Client: Which surface of the target does this nanobody cover?

Consultant: The target is the Pcc1-like subunit of the KEOPS complex from a Euryarchaeota archaeon, and the binder lies across a helix and the neighbouring strand. That surface mixes hydrophobic and charged side chains. Every structure and outcome here comes from computation, not measurement.

Client: Here are the sequences, with the nanobody numbered sequentially rather than by an antibody scheme.

Target: MQKAFLEFHHPRADVIERALKPESAEPMPKTSVRISKDGDRITLDIESQDMNGLRAAINSYLRWIDMTVRITDRIGE

Starting binder: QVQLQESGGGLVQAGGSLRLSCAASGSIYRIYLMGWYRQAPGKQRELLASITLYGVKAYADSVKDRFTISRDNAKNTVYLQINSLKPEDTAVYYCNSFVEGRSGEEHDYWGQGTQVTVSS

The predicted pose of the binder on its target:
């Protein structure tokens, strides 16, 4: 079991959290992602049974976070 | 036609520190994600840290208190500061990048690795 931790801050964390898809139950039984928010802080905890699954999940979520932050910053909500 | 070149490995006493560097060169349009991995003999290769083009970072739980990833986008170079080294940190350390070329092709590249040996 390999685990990774991502943390970042954003003034619109509520918008960011809603945009990120929490696949809490379904992507594969060997990889899970938990997303939490506390104020403007967002934390992702990712677990996988193997390195390839962990790497794929990190890559997907990091790309998704970067895109969501950039879109949120541009439109100013 | 991309090459990743690691440097900074070597022999160090327990409790010491090293700074690993990995420079990417060749036909590069954009490197979104750069990362560090390690593999000890007889063990699976494990993720240590990753960093995006925009500075968002991920760490393996096992090293988050001791290792720091950073990158210099102008030089296409990623760094890993590894502190408070222990003998169990002895491994080959690999750089990894997912690189987009100018024609839009994307490939996953690995460096050849740099040995880190921590003596007690």
């Amino acid at each position: 079991m390999q685990k990774a931790f991502l943390e970042f801050h954003h003034p619109r964390a509520d918008v960011i959290e809603r945009a990120l898809k929490p696949e809490s139950a379904e992507p594969m039984p060997k990889t899970s992602v938990r997303i939490s928010k506390d104020g403007d802080r967002i934390t992702l905890d990712i677990e996988s049974q193997d390195m390839n699954g962990l790497r794929a999940a990190i890559n997907s979520y990091l790309r998704w976070i970067d895109m969501t932050v950039r879109i949120t910053d541009r439109i100013g909500e | 036609q991309v090459q990743l070149q690691e440097s900074g490995g070597g022999l160090v006493q327990a409790g010491g520190s090293l700074r690993l560097s990995c420079a990417a060169s060749g036909s590069i349009y954009r490197i979104y994600l750069m990362g560090w991995y390690r593999q000890a003999p007889g063990k699976q290769r494990e993720l240590l840290a990753s960093i995006t083009l925009y500075g968002v970072k991920a760490y393996a739980d096992s090293v988050k208190d001791r290792f720091t990833i950073s990158r210099d986008n102008a030089k296409n170079t990623v760094y890993l500061q590894i502190n408070s080294l222990k003998p169990e940190d002895t491994a080959v350390y690999y750089c990894n990048s997912f690189v987009e070329g100018r024609s839009g092709e994307e490939h996953d590249y690995w460096g050849q690795g740099t040995q880190v040996t921590v003596s007690s």

With Y54L+N96Q, is the binder predicted to become less sticky?

Consultant: Yes, less sticky. Binder Y54, in CDR2, rests against target D66 and R70 and hydrogen-bonds to R70, while N96, in CDR3, hydrogen-bonds to target R55. The candidate has no reliable pose, so neither change can be singled out.

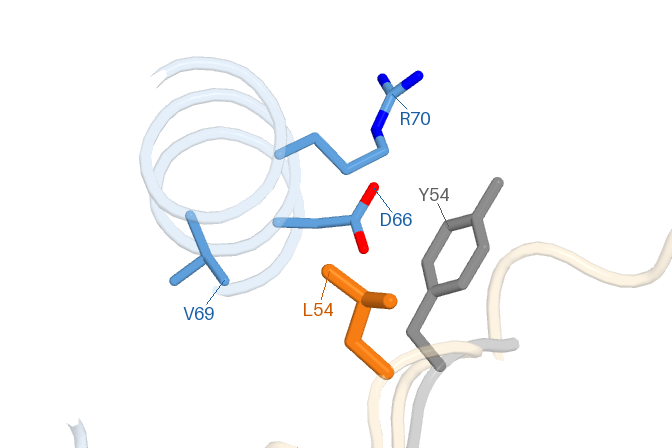
Y54L near target D66, V69 and R70, with the old side chain gray, the new one orange and target residues blue. Throughout, dashed lines are the polar contacts of just the one model drawn; the discussion ignores those that don't recur across predictions.

Client: Would the starting design be expected to bind better or worse after Y32P+S50G+F98W?

Consultant: Worse, apparently, with no dependable pose. Binder Y32, in CDR1, lies against target L62, R63 and D66 and hydrogen-bonds there; S50 and F98 only graze the helix. Proline lacks the ring and hydroxyl and constrains the loop, a plausible but unisolated cause.

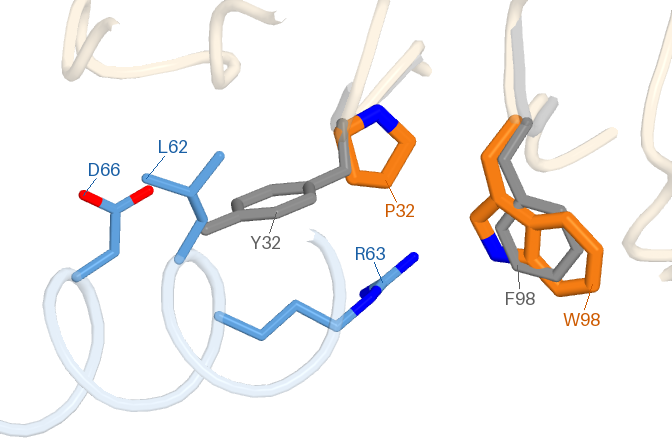
Y32P and F98W, overlaid on the earlier pose, near target L62, R63 and D66.

Client: Characterise the predicted outcome of S50G+Y59V+D108Q.

Consultant: Severely impaired binding, and the placement is uncertain. Neutral glutamine cannot keep binder D108's salt bridge from CDR3 to target R55, which may matter. Binder Y59, in CDR2, pairs with target F5 through its backbone, so valine's effect is less obvious.

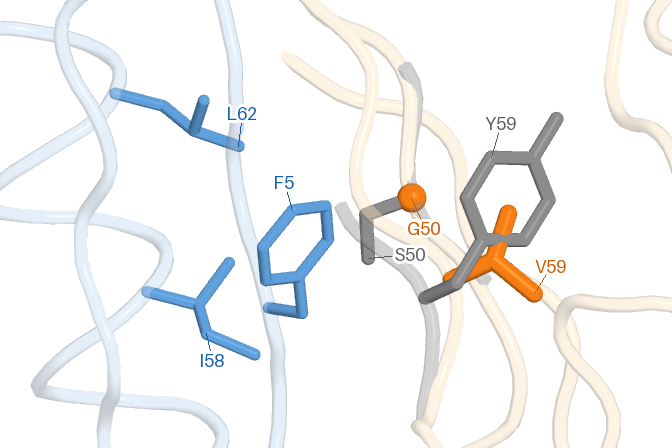
Y59V and S50G, overlaid on the earlier pose, near target F5, I58 and L62.

Client: Does Y32F+Y59R make the modelled binder less sticky?

Consultant: No, about equally sticky. Phenylalanine loses tyrosine's hydrogen bonds but still covers target L62, R63 and D66. Arginine keeps the backbone pairing with target F5, and binder E100 gains a salt bridge to target R63. The hydroxyl may be dispensable, or the gains may offset it.

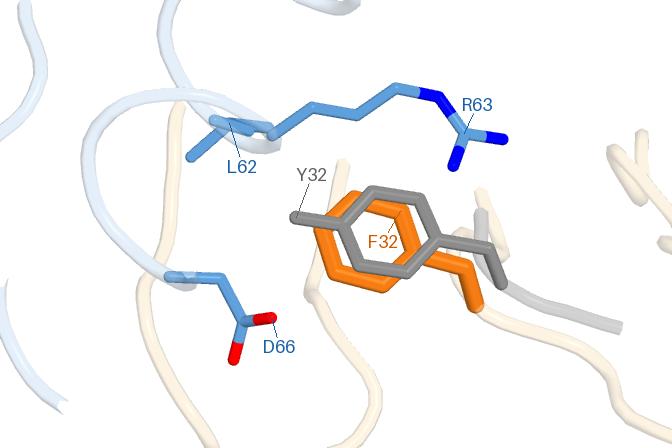
Y32F beside target L62, R63 and D66.

Client: Should we expect better or worse binding after Y32N+A58D?

Consultant: Far worse, with no trustworthy pose predicted. Binder A58, in CDR2, nestles against target L6 and I58, where burying a charge is probably costly. Asparagine also removes the ring at 32.

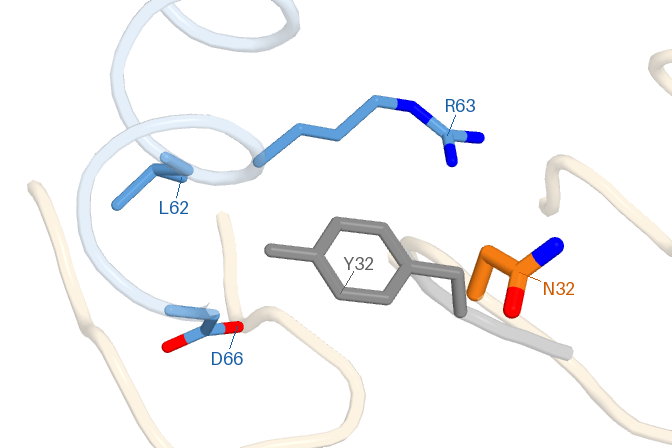
Y32N, overlaid on the earlier pose, near target L62, R63 and D66.

Client: How would you characterise S50D+Y59L+D108T?

Consultant: Badly impaired binding is predicted, again without a settled pose. The acid facing target R55 disappears, while another appears near hydrophobic target I58 and L62. Either could hurt.

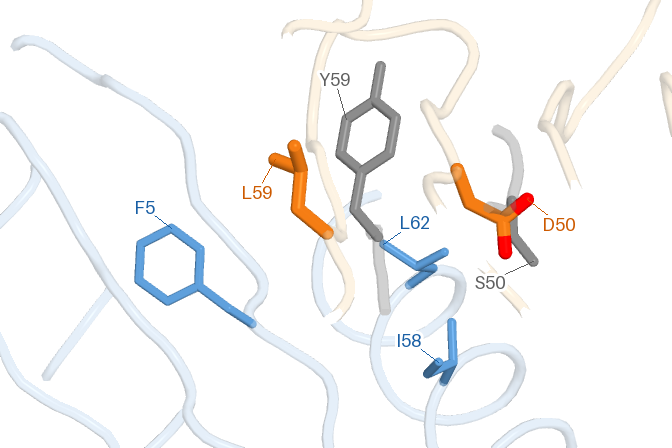
Y59L and S50D near target F5, I58 and L62.

Client: Is the L33S+Y59W candidate computed to be less sticky?

Consultant: Yes. In CDR1, serine swaps leucine's packing against target N59 for a hydrogen bond. Tryptophan keeps the backbone pairing and leans on target F5 and E7. Binder R30 comes near target R70, so repulsion may contribute, but the contacts give no clear explanation.

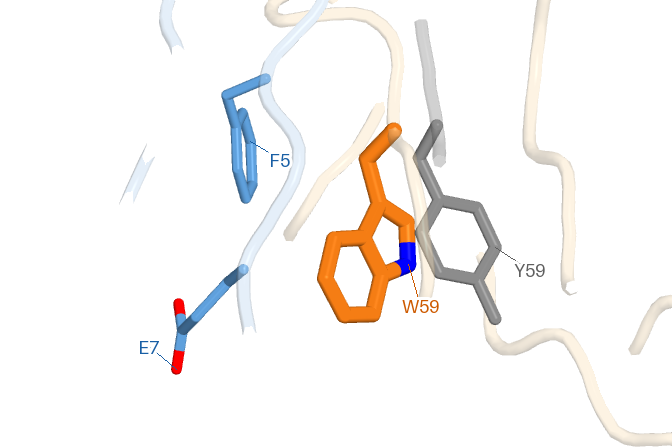
Y59W beside target F5 and E7.

Client: Would predicted binding be better or worse after Y32N+A58V+D108E?

Consultant: Worse. Valine touches target A4, F5 and L6, and glutamate keeps the salt bridge to target R55. Asparagine, however, only brushes target R63, so I suspect the loss of tyrosine's broad contact. The starting design remains the best so far.

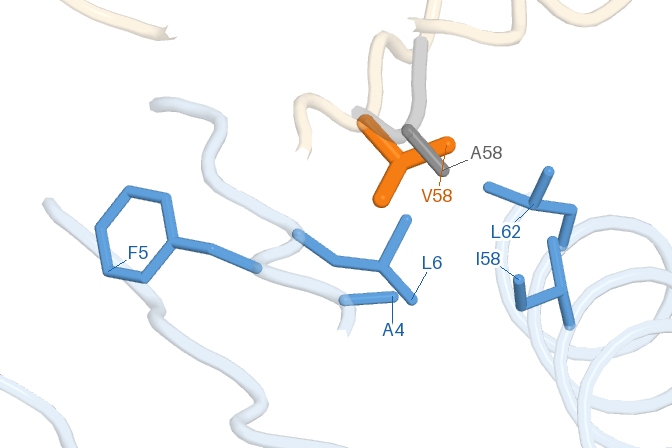
A58V among target A4, F5, L6, I58 and L62.

Client: Characterise the modelled outcome of Y54M+F98Q.

Consultant: Improved binding. Methionine stays against target D66 but gives up the hydrogen bond to R70. Glutamine hydrogen-bonds to target R63, which phenylalanine hardly reached. A polar partner plausibly suits that arginine, though the credit is shared. Both changes carry forward into the best design so far.

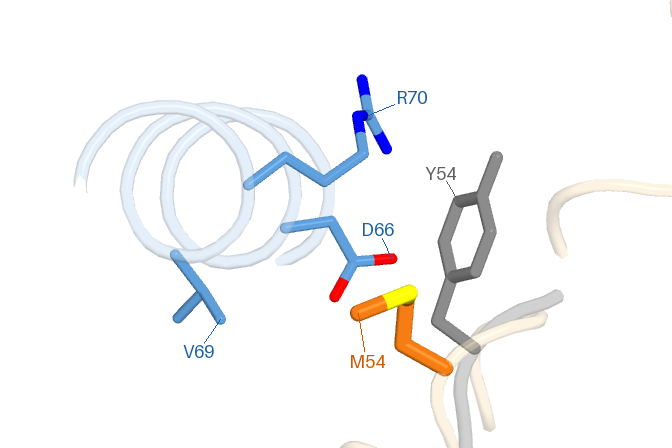
Y54M near target D66, V69 and R70.

Client: Does adding Q98Y+E106W leave it less sticky in the prediction?

Consultant: Yes, much less. These CDR3 positions trade a hydrogen bond and a salt bridge with target R63 for aromatic packing. Binder N96 also loses its bond to target R55. I infer that R63 prefers polar and acidic partners from this loop.

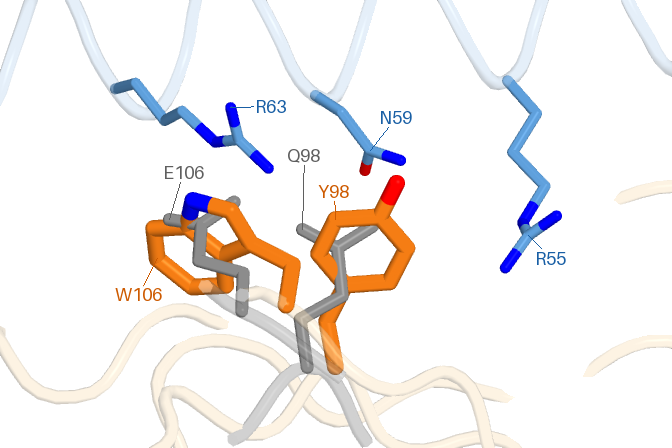
Q98Y and E106W near target R55, N59 and R63.

Client: Would it be expected to bind better or worse after T52W+Q98H+E106Y?

Consultant: Far worse, and no convincing pose emerges. Binder T52, in CDR2, sits against target L62 and hydrogen-bonds to D66, where tryptophan may not fit. The salt bridge from binder 106 to target R63 is also forfeited.

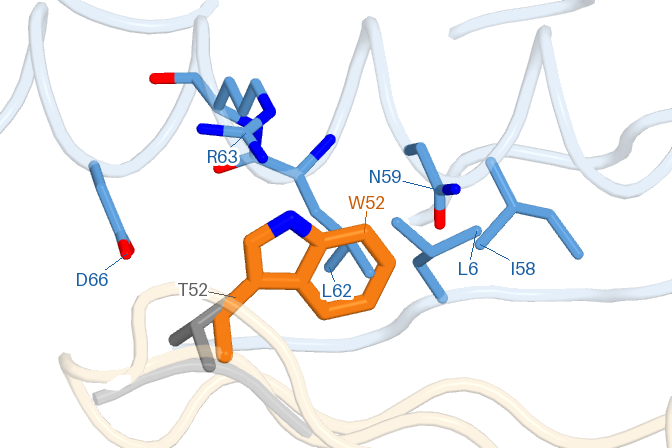
T52W, overlaid on the earlier pose, near target L6, I58, N59, L62, R63 and D66.

Client: Characterise the computed outcome of Y32S+K57Q+Y59N.

Consultant: Impaired binding. Serine scarcely reaches target R63, losing tyrosine's packing and hydrogen bonds. Glutamine, like lysine, only skims the target strand. Asparagine keeps the backbone bond to target F5 but no longer packs against it. Shrinking binder 32 again looks costly.

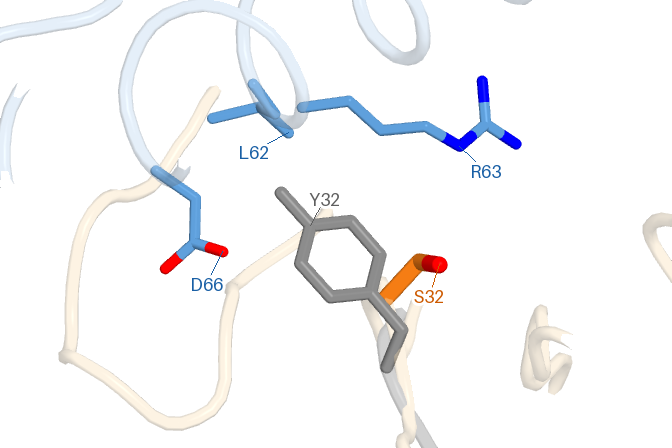
Y32S near target L62, R63 and D66.

Client: With Y32L+N96D, is the binder predicted to become less sticky?

Consultant: No, about equally sticky. Leucine retains only the packing against target R63, but aspartate turns a hydrogen bond with target R55 into a salt bridge. The backbones of binder L53 and M54 also bond to target D66. Gains and losses may cancel, and neither change is kept.

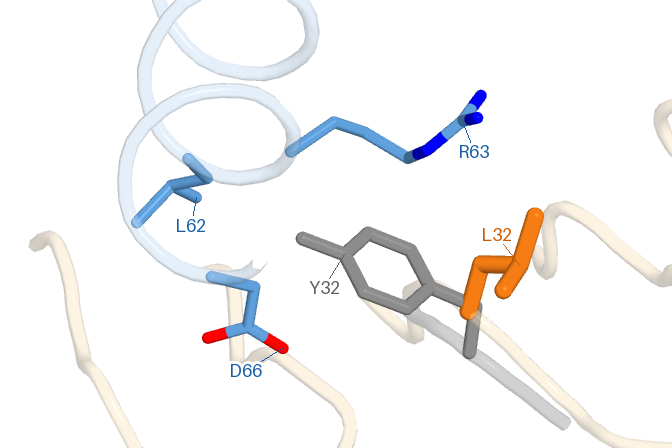
Y32L near target L62, R63 and D66.

Client: Would the model favor better or worse binding after Y32T+A58I+D108F?

Consultant: Far worse. Threonine and phenylalanine make no lasting target contact, the pose shifts, and binder D108's salt bridge and Y37's contacts with target R55 vanish. Isoleucine does touch target L6 and L62, so the losses elsewhere are likelier culprits.

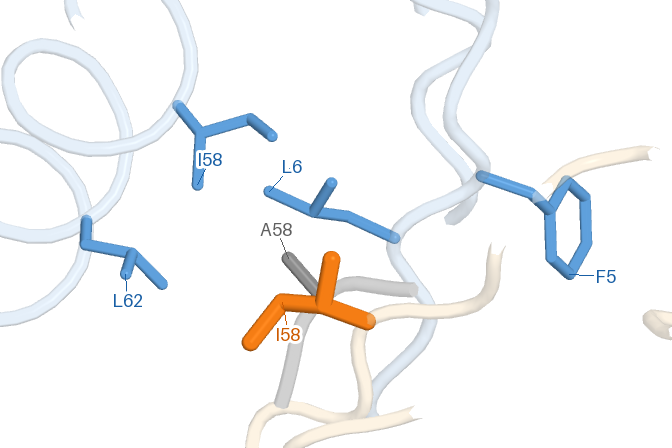
A58I among target F5, L6, I58 and L62.

Client: Characterise the predicted outcome of T52S+K57L+V99I.

Consultant: Improved binding. Serine preserves the contacts with target L62 and D66. Leucine forms a backbone bond with target E7 that lysine lacked, while isoleucine, in CDR3, has no stable contact. Binder L53 and M54 gain backbone bonds to target D66 as Y32 lets go of it. A closer CDR2 fit may explain the gain, and all three changes carry forward.

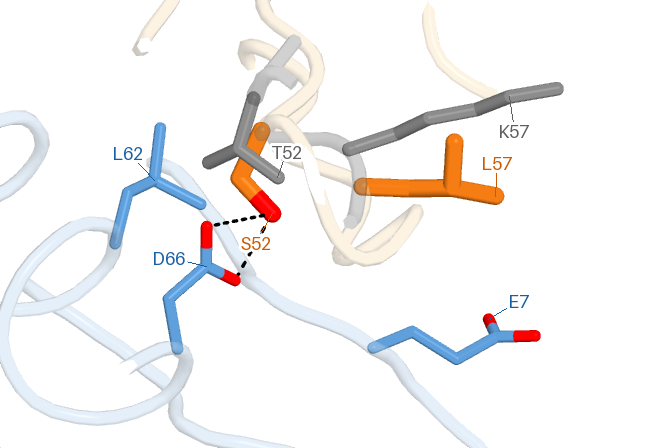
T52S and K57L near target E7, L62 and D66.

Client: Does adding A58V+Y59R+D108E make the modelled binder less sticky?

Consultant: No, stickier. Valine adds target I58 to alanine's contacts with L6 and L62. Arginine keeps the backbone bond to target F5 and forms a salt bridge with E7, while glutamate holds target R55. Binder Y32 regains hydrogen bonds, though L33 and L47 lose some packing. Each change appeared earlier in a candidate that made no gain, so context seems important. This becomes the best design so far.

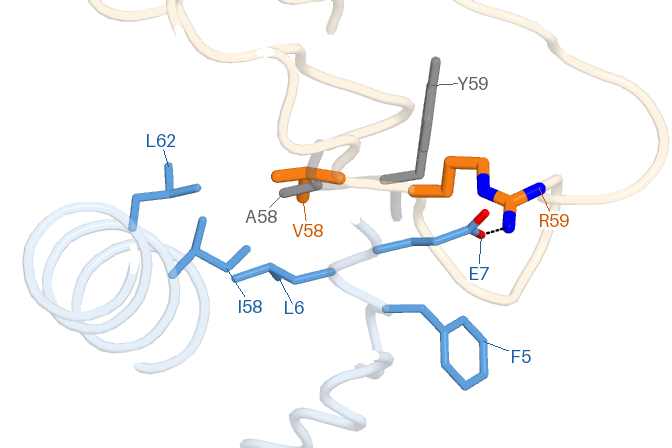
A58V and Y59R near target F5, L6, E7, I58 and L62.

Client: Would it be predicted to bind better or worse after L33V+L57F?

Consultant: Neither, it should be similar. Valine touches target N59 and R63 as well as leucine's partner, L62. But binder 57 loses its backbone bond to target E7, and Y32 loses hydrogen bonds. The trade looks even, and neither change is kept.

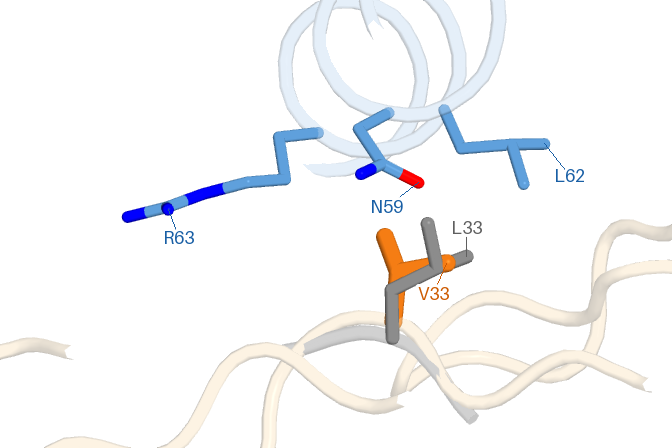
L33V near target N59, L62 and R63, with the old binder overlaid on the new pose.

Client: Which design is best overall?

Consultant: The one carrying T52S+Y54M+K57L+A58V+Y59R+F98Q+V99I+D108E. It is predicted to bind far better than the start, with a confidently modelled interface.

Final binder: QVQLQESGGGLVQAGGSLRLSCAASGSIYRIYLMGWYRQAPGKQRELLASISLMGVLVRADSVKDRFTISRDNAKNTVYLQINSLKPEDTAVYYCNSQIEGRSGEEHEYWGQGTQVTVSS

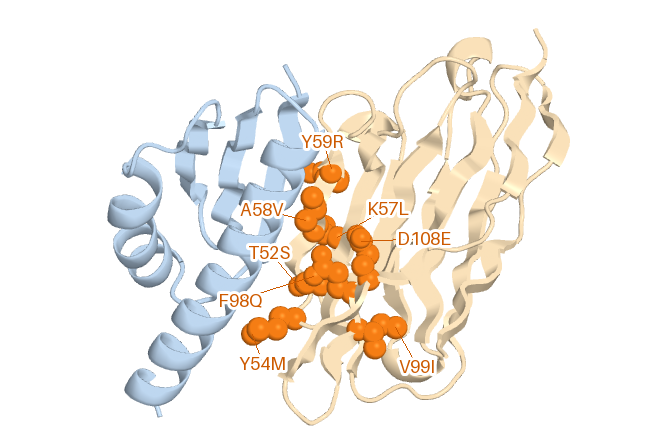
The whole final complex, with the target pale blue, the binder pale orange and side chains differing from the start as orange spheres.

Client: What does this target want from a binder?

Consultant: The predictions favor backbone pairing of binder 57, 59 and 61 with target E7, F5 and K3, with arginine at 59 also meeting E7. They favor valines at binder 56 and 58 against the hydrophobic patch around target L6 and L62, a small hydroxyl-bearing residue at 52, and tyrosine or another large hydrophobic side chain at 32. The target's arginines suit acids: binder 108, supported by Y37, for R55, and binder 100 and 106 for R63. Binder Q98 adds a hydrogen bond, to target N59 in the final model.

The predictions disfavor removing the acid at binder 106 or 108, putting proline or a small polar residue at 32, crowding 52 with tryptophan, and placing aspartate at 50 or 58. Since the changes always come in groups, these preferences remain inferences.